User: What surface of this bacterial glyoxalase does the minibinder cover?

Target: MARITGIGGTFLRSSDPDALTAWYRDILGLGLAEYGQWEQQAGPTVFAAFPADSDYFPGRSMLNFRVDDLAAFVAELGARGVVTEDVQHMEGVGSFTWVTDPEGNRLELWEPSAAR

Starting binder: NPLNERRRMSRSVVQQFADYIAAKAGSPRAARILSAVVDELFADAPDDEVETSYSELFRRMSEALRRNLR

Predicted structure:
């Protein structure tokens, strides 16, 4: 039986795709290869459909990136001039913050709780 | 900060937010705890809407998880 095995890509519209790609690669630190392919580490992935009138994020979708050490990553982003929102900590879930890319896309950064 | 802005939220919006958080936890117990927070928040809401912010929802849900995940 054939199955979906994971998310194979994400795509953003941009008025300047080369500049936006550079921001994700150089500022956010995605491990993009020459042609944009990224071998990510395994971990939990959440799919959720929000009600159409939810305003938790603008537009029709929001990316969530896993981070291994959110406090350290927030400090690194700050040194690069990127503003993050207040970190939220939730027992059993992990830690969260949000950042906005140069074109207004809201991103959620998530350090999952350690396995128990 | 958009998370601090208060607005009117329907029960369905708040419940889906709680479900999203519970999915990150990956735990049926977390889901039950967070659904109880939603029920409590709407207990006195005559139109099934409340005025709140995502920061307040995070705070309430974090407190509930902290108290009940032992």
């Amino acid at each position: 039986m054939a199955r979906i095995t994971g998310i194979g890509g994400t795509f953003l519209r941009s008025s300047d795709p080369d500049a936006l790609t550079a921001w994700y690669r150089d500022i956010l630190g995605l491990g993009l290869a020459e042609y944009g392919q990224w071998e990510q580490q395994a971990g939990p992935t959440v799919f959720a459909a929000f009600p159409a009138d939810s305003d938790y994020f603008p537009g029709r979708s929001m990316l969530n990136f896993r981070v291994d050490d959110l406090a350290a990553f927030v400090a690194e982003l700050g040194a690069r001039g990127v503003v993050t929102e207040d970190v939220q900590h939730m027992e059993g879930v992990g830690s969260f913050t949000w950042v906005t890319d140069p074109e207004g896309n809201r991103l959620e950064l998530w350090e999952p709780s350690a396995a128990r | 900060n958009p998370l601090n802005e208060r607005r009117r939220m329907s029960r369905s919006v708040v419940q889906q937010f709680a479900d999203y958080i519970a999915a990150k936890a990956g735990s049926p117990r977390a889901a039950r705890i967070l659904s109880a927070v939603v029920d409590e928040l709407f207990a006195d809401a005559p139109d099934d809407e409340v005025e709140t912010s995502y920061s307040e929802l995070f705070r309430r849900m974090s407190e509930a998880l902290r108290r009940n995940l032992r």

Model: It covers a stretch of strands bearing target F96, W98, E108 and W110, along with the loops around target Y56 and M90. The binder meets this surface mainly through its first and third helices. All structures and binding effects here are predicted by computation, not measured in a laboratory.

User: The starting binder is our template. How does the first round, A25V+Y54I, fare?

Model: It ranks worse. Binder V25, in helix 1, gains contact with target V93. In helix 3, I54 still touches target Y56 but loses the tyrosine's hydrogen bonds to target D55 and the Y56 backbone. That loss may be the cost, though neither substitution is tested alone.

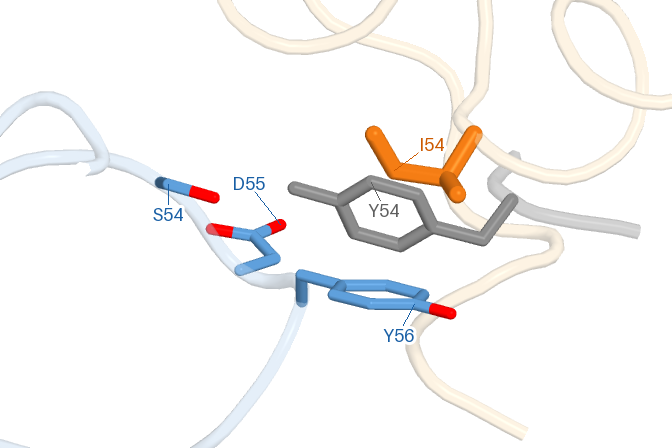
Y54I near target S54, D55 and Y56, with the old side chain gray, the new one orange and target residues blue. In every panel, a dashed line is a polar contact in that particular model; the text follows the consensus of the predictions, so the two can differ.

User: What about P2L?

Model: The ranking is essentially unchanged. In the binder's opening loop, proline has no lasting contact, while leucine reaches target R106. That brings no clear gain, and the template stays.

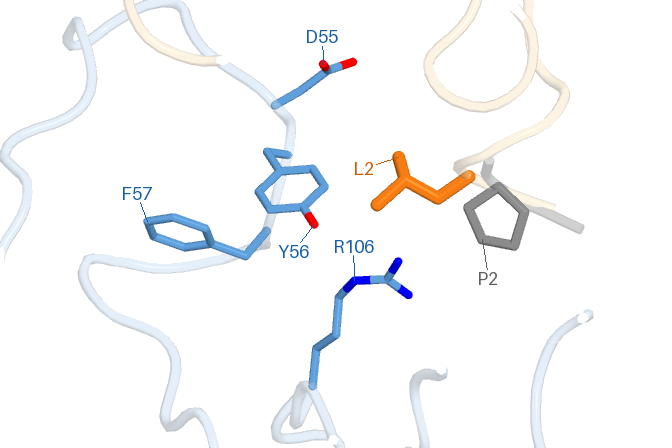
P2L beside target D55, Y56, F57 and R106.

User: And Y20W?

Model: It is inferior by the score. Binder Y20, in helix 1, lies against target V46, F50, Y56 and E108 and hydrogen-bonds to E108. Tryptophan loses that bond and the V46 contact, suggesting that the site suits tyrosine's shape and hydroxyl.

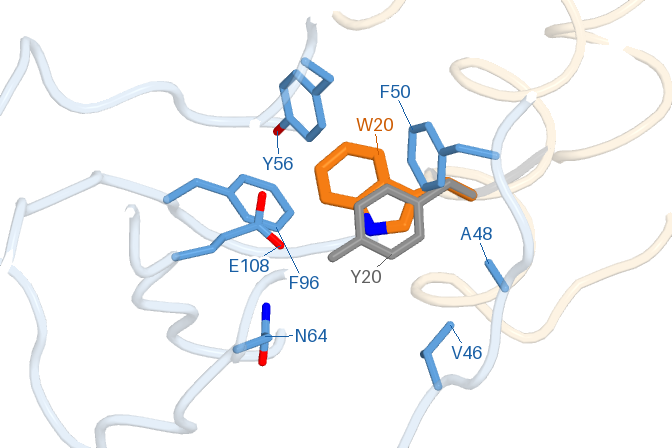
Y20W among target V46, F50, Y56 and E108.

User: What does A23Y+L69K do?

Model: This pair ranks worse. Binder Y23 adds target A48 to alanine's contact with target V46, and K69, late in helix 3, touches target E91 as leucine does. The contacts leave the decline unexplained.

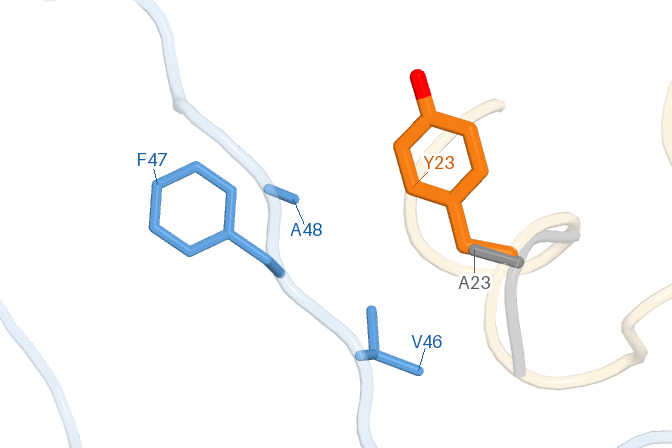
A23Y next to target V46, F47 and A48.

User: How does K24W+A25N compare?

Model: It comes out level, so the template stands. Binder W24 gives up lysine's salt bridge to target E108, keeps target V93, F96 and W110, and adds V46 and N64. Binder N25 hydrogen-bonds to the backbone of target G92. These gains may offset the lost bridge.

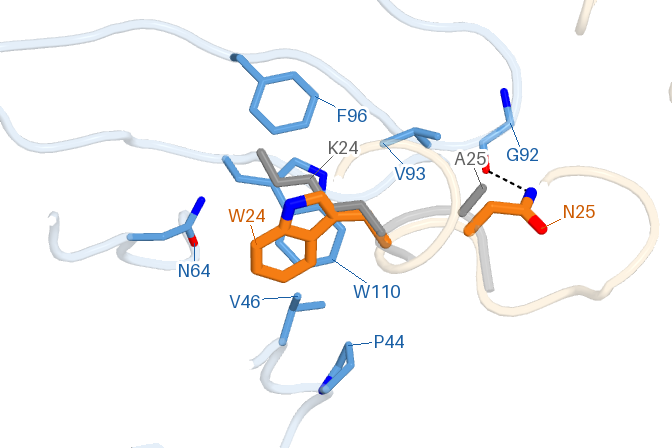
K24W+A25N near target V46, G92, V93, F96 and W110.

User: What happens with F17V+F58Y?

Model: The ranking hardly moves, and neither is kept. Binder V17, in helix 1, retains contact with target Y56. In helix 3, Y58 preserves phenylalanine's contacts with target Q88, M90 and W98 and adds a hydrogen bond to Y56. A similar ring appears tolerable there.

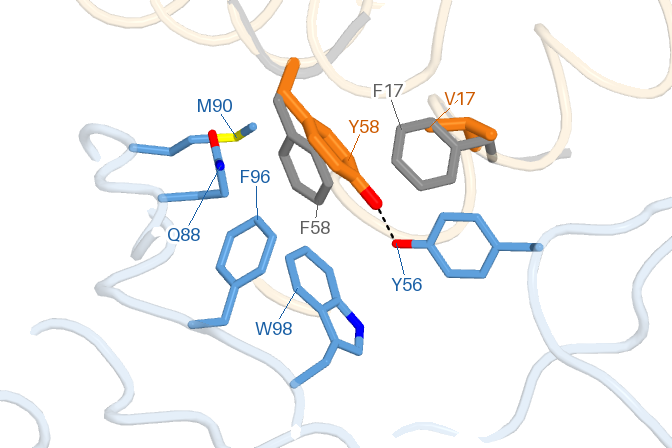
F17V+F58Y with target Y56, Q88, M90 and W98.

User: And S55R?

Model: It ties with the template and is not adopted. Serine at this helix 3 position makes no persistent contact, and arginine only grazes target D86 and Q88.

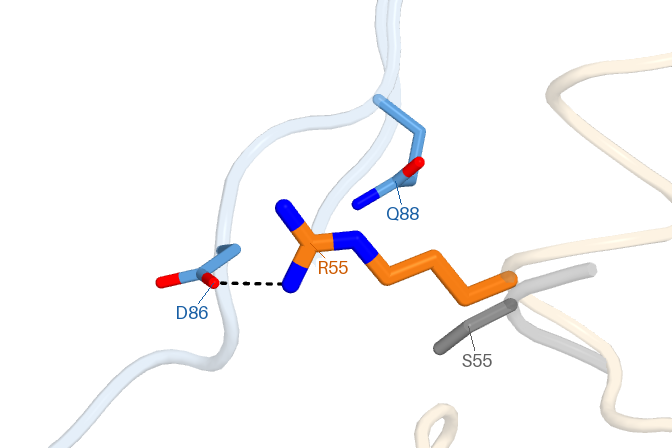
S55R near target D86 and Q88.

User: What comes of Y20K+F58W?

Model: It ranks far worse. The binder has no reliably predicted placement, so its new contacts are unknown. Lysine removes the ring lying against target F50 and Y56, while tryptophan enlarges the one against target M90 and W98. Either could be disruptive.

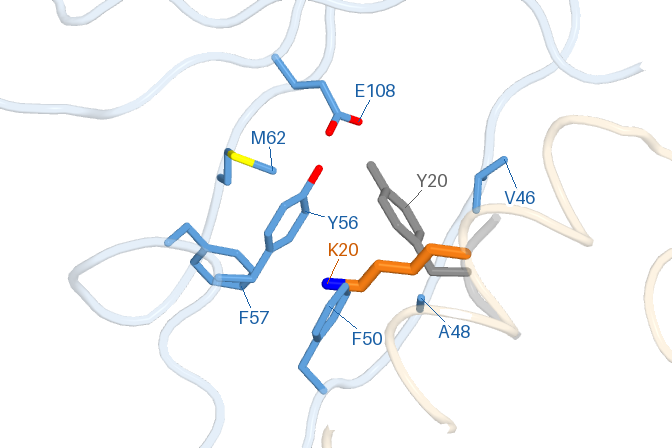
Y20K laid onto the earlier design's pose, near target F50, Y56 and E108.

User: How about S12G+K24L?

Model: This is superior by the score and becomes the template. Binder position 12 only brushes target P51, before and after. Binder L24 loses the salt bridge to target E108 but adds V46 to its contacts with V93, F96 and W110. Binder Y20 also gains a hydrogen bond to target N64. Leucine plausibly suits this greasy patch, though glycine may contribute.

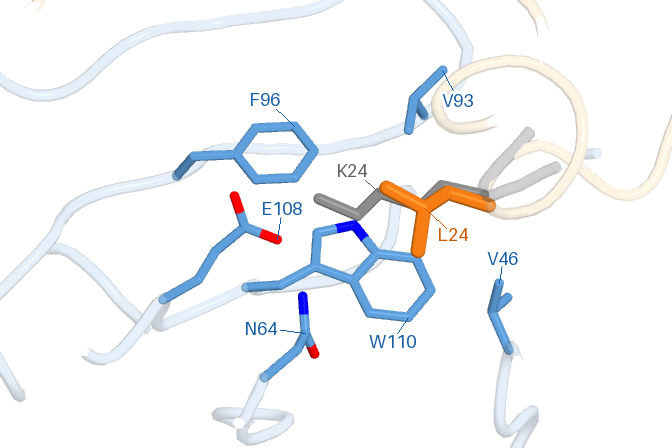
K24L among target V46, V93, F96, E108 and W110.

User: What does N1S+F17M do on that template?

Model: It ranks better, and both carry forward. Binder S1 hydrogen-bonds to target E85, where asparagine has no stable partner. Flexible binder M17 rests on target Y56 as phenylalanine does. Elsewhere, binder A25 gains target V93, while binder F58 loses target Q88 and F96. The credit cannot be divided between the substitutions.

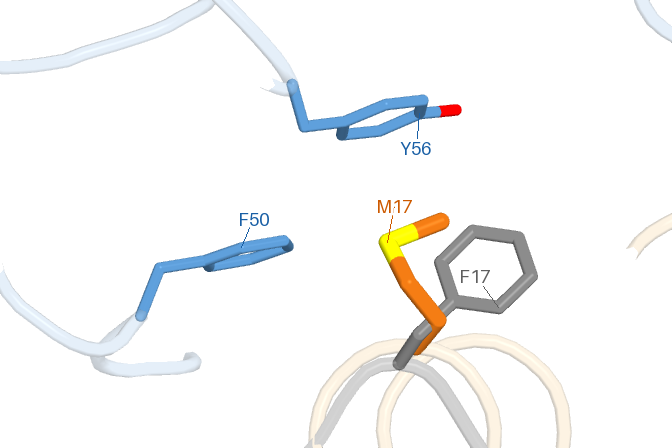
F17M beside target F50 and Y56.

User: And S62W?

Model: By the score it is far inferior. Binder S62, in helix 3, hydrogen-bonds to the backbone of target H89 and touches M90. Tryptophan spreads over target H89, M90 and E91 but loses the bond. A small polar side chain probably fits this close approach to the loop better.

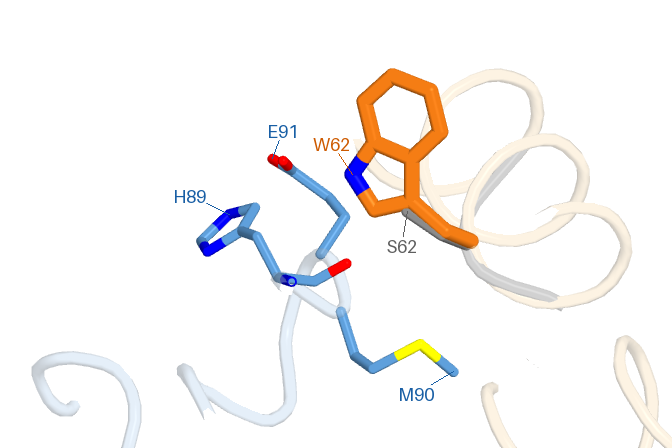
S62W against target H89, M90 and E91.

User: What about L69F?

Model: It ranks about the same, leaving the template in place. Phenylalanine settles against target E91 and G92, which leucine only skims, but that loop offers little hydrophobic surface to reward it.

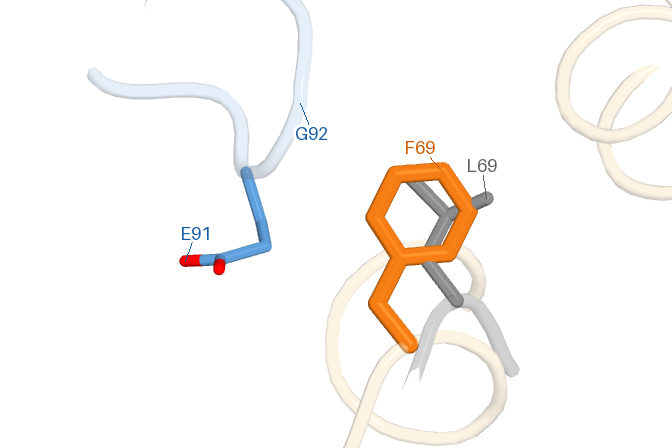
L69F next to target E91 and G92.

User: How does L3N+Y54Q turn out?

Model: The pair ranks worse. Binder L3 lies against target E85 and W98; asparagine keeps W98 and hydrogen-bonds to target E85 and R106. Binder Q54 still touches target Y56 but loses the bonds to D55 and the Y56 backbone. Isoleucine loses them too, which points toward a role for tyrosine without isolating it.

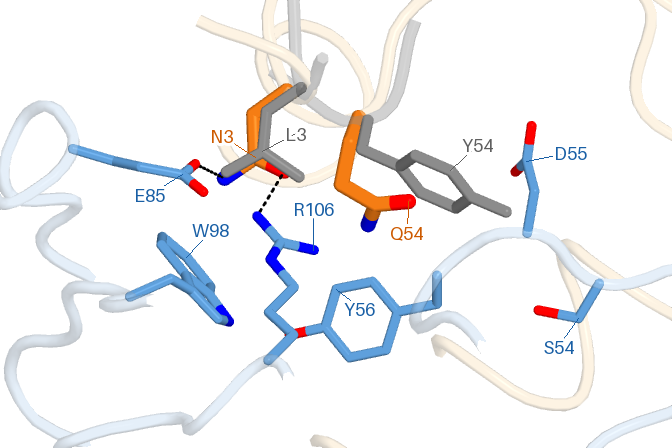
L3N+Y54Q with target D55, Y56, E85, W98 and R106.

User: What does P2L+S55R give?

Model: It is superior by the score and becomes the new template. Binder L2 rests against target R106, which proline scarcely reaches, and binder R55 forms a salt bridge with target D86 where serine has no partner. Binder L3 gains target Q88. Each substitution alone is neutral on the starting design, so the gain may depend on their pairing or on the changed template.

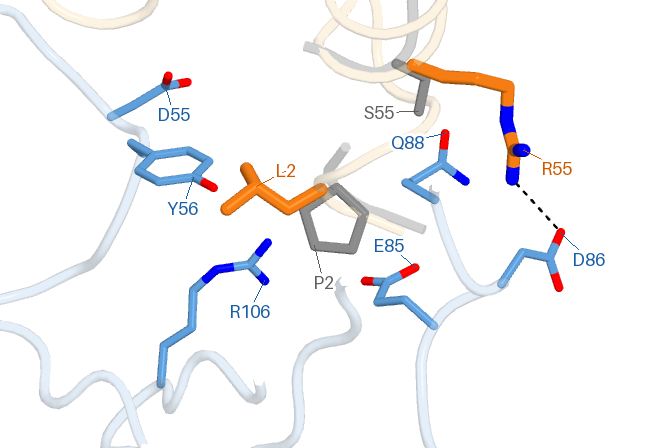
P2L+S55R near target E85, D86, Q88 and R106.

User: And Q16E?

Model: It ranks better and joins the template. In helix 1, glutamate touches target F50 and P51 just as glutamine does, so local contacts do not explain the gain. Farther off, binder L2 gains target W98 and a backbone hydrogen bond to target E85, and binder L3 reaches target D86. The effect may be indirect.

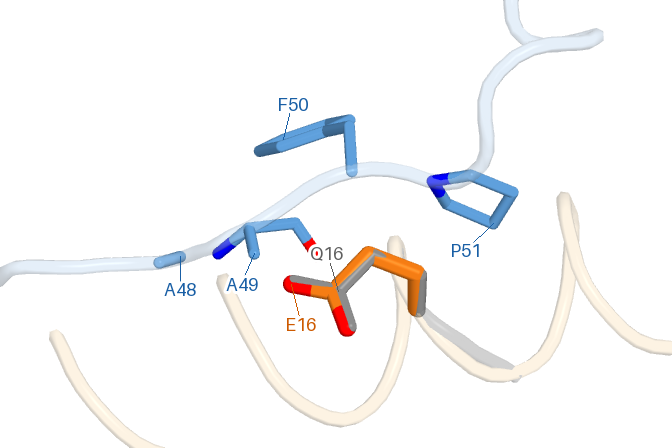
Q16E beside target A48, A49, F50 and P51.

User: What about S1Y+F58R?

Model: That variant is inferior by the score. Binder Y1 trades the hydrogen bond to target E85 for contact with target F57 and P58, and binder L2 loses its hold on target Y56, E85 and W98. Binder R58 hydrogen-bonds to target Y56 and Q88 but puts a charge against M90 and W98. Either the shifted opening loop or that charge could be responsible.

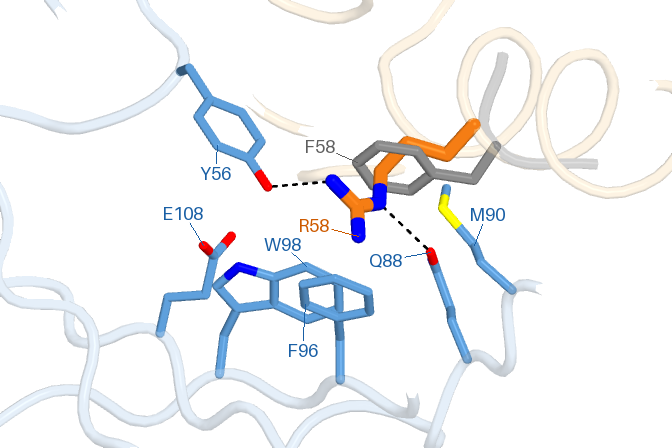
F58R among target Y56, Q88, M90 and W98.

User: How does I21K+F58A fare?

Model: It ranks far worse. Binder I21, in helix 1, sits on target M90 and V93; lysine keeps M90, loses V93, reaches F96 and forms a salt bridge with E108. Binder A58 loses the ring's contacts with target Y56 and W98 and hardly reaches M90. Stripping hydrophobic bulk from both positions probably outweighs the new bridge.

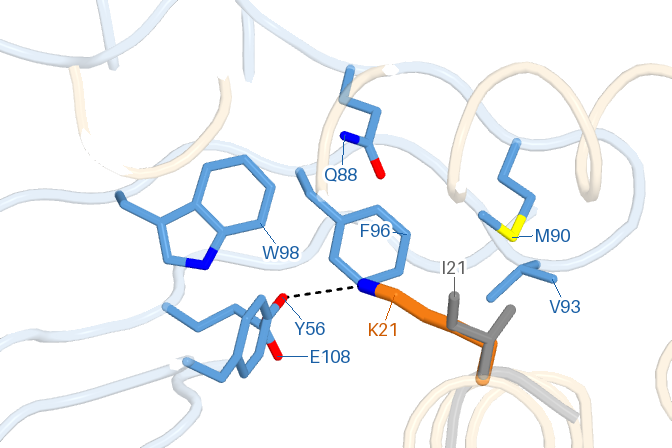
I21K near target M90, V93, F96 and E108.

User: Which design is best overall?

Model: The template carrying N1S+P2L+S12G+Q16E+F17M+K24L+S55R. It ranks far better than the start, and its interface is predicted with confidence.

Final binder: SLLNERRRMSRGVVQEMADYIAALAGSPRAARILSAVVDELFADAPDDEVETSYRELFRRMSEALRRNLR

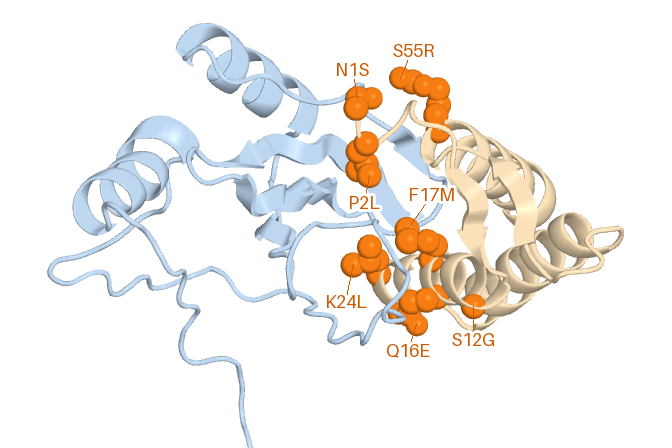
The final complex, with the target pale blue, the binder pale orange and side chains that differ from the start as orange spheres.

User: What does this target want from a binder?

Model: The predictions favor a hydrophobic center: binder M17 on target F50 and Y56, I21 on target M90 and V93, L24 on target V46, F96 and W110, and a phenylalanine-sized ring at binder 58 on target Y56, M90 and W98. Leucines at binder 2 and 3 also cover target W98.

Around that center, they favor well-placed polar groups. Binder Y20 bonds to target N64 and E108, binder Y54 to target D55 and the Y56 backbone, and the small binder S62 to the target H89 backbone. Binder S1 bonds to target E85, binder R7 and R55 pair with target D55 and D86, and glutamate is preferred to glutamine at binder 16.

The clearest things to avoid are tryptophans at binder 20 and 62. Paired substitutions also caution against replacing binder Y54, putting charge at 21 or 58, or shrinking 58. Extra contact alone does not ensure stronger predicted binding, especially when it costs an existing hydrogen bond.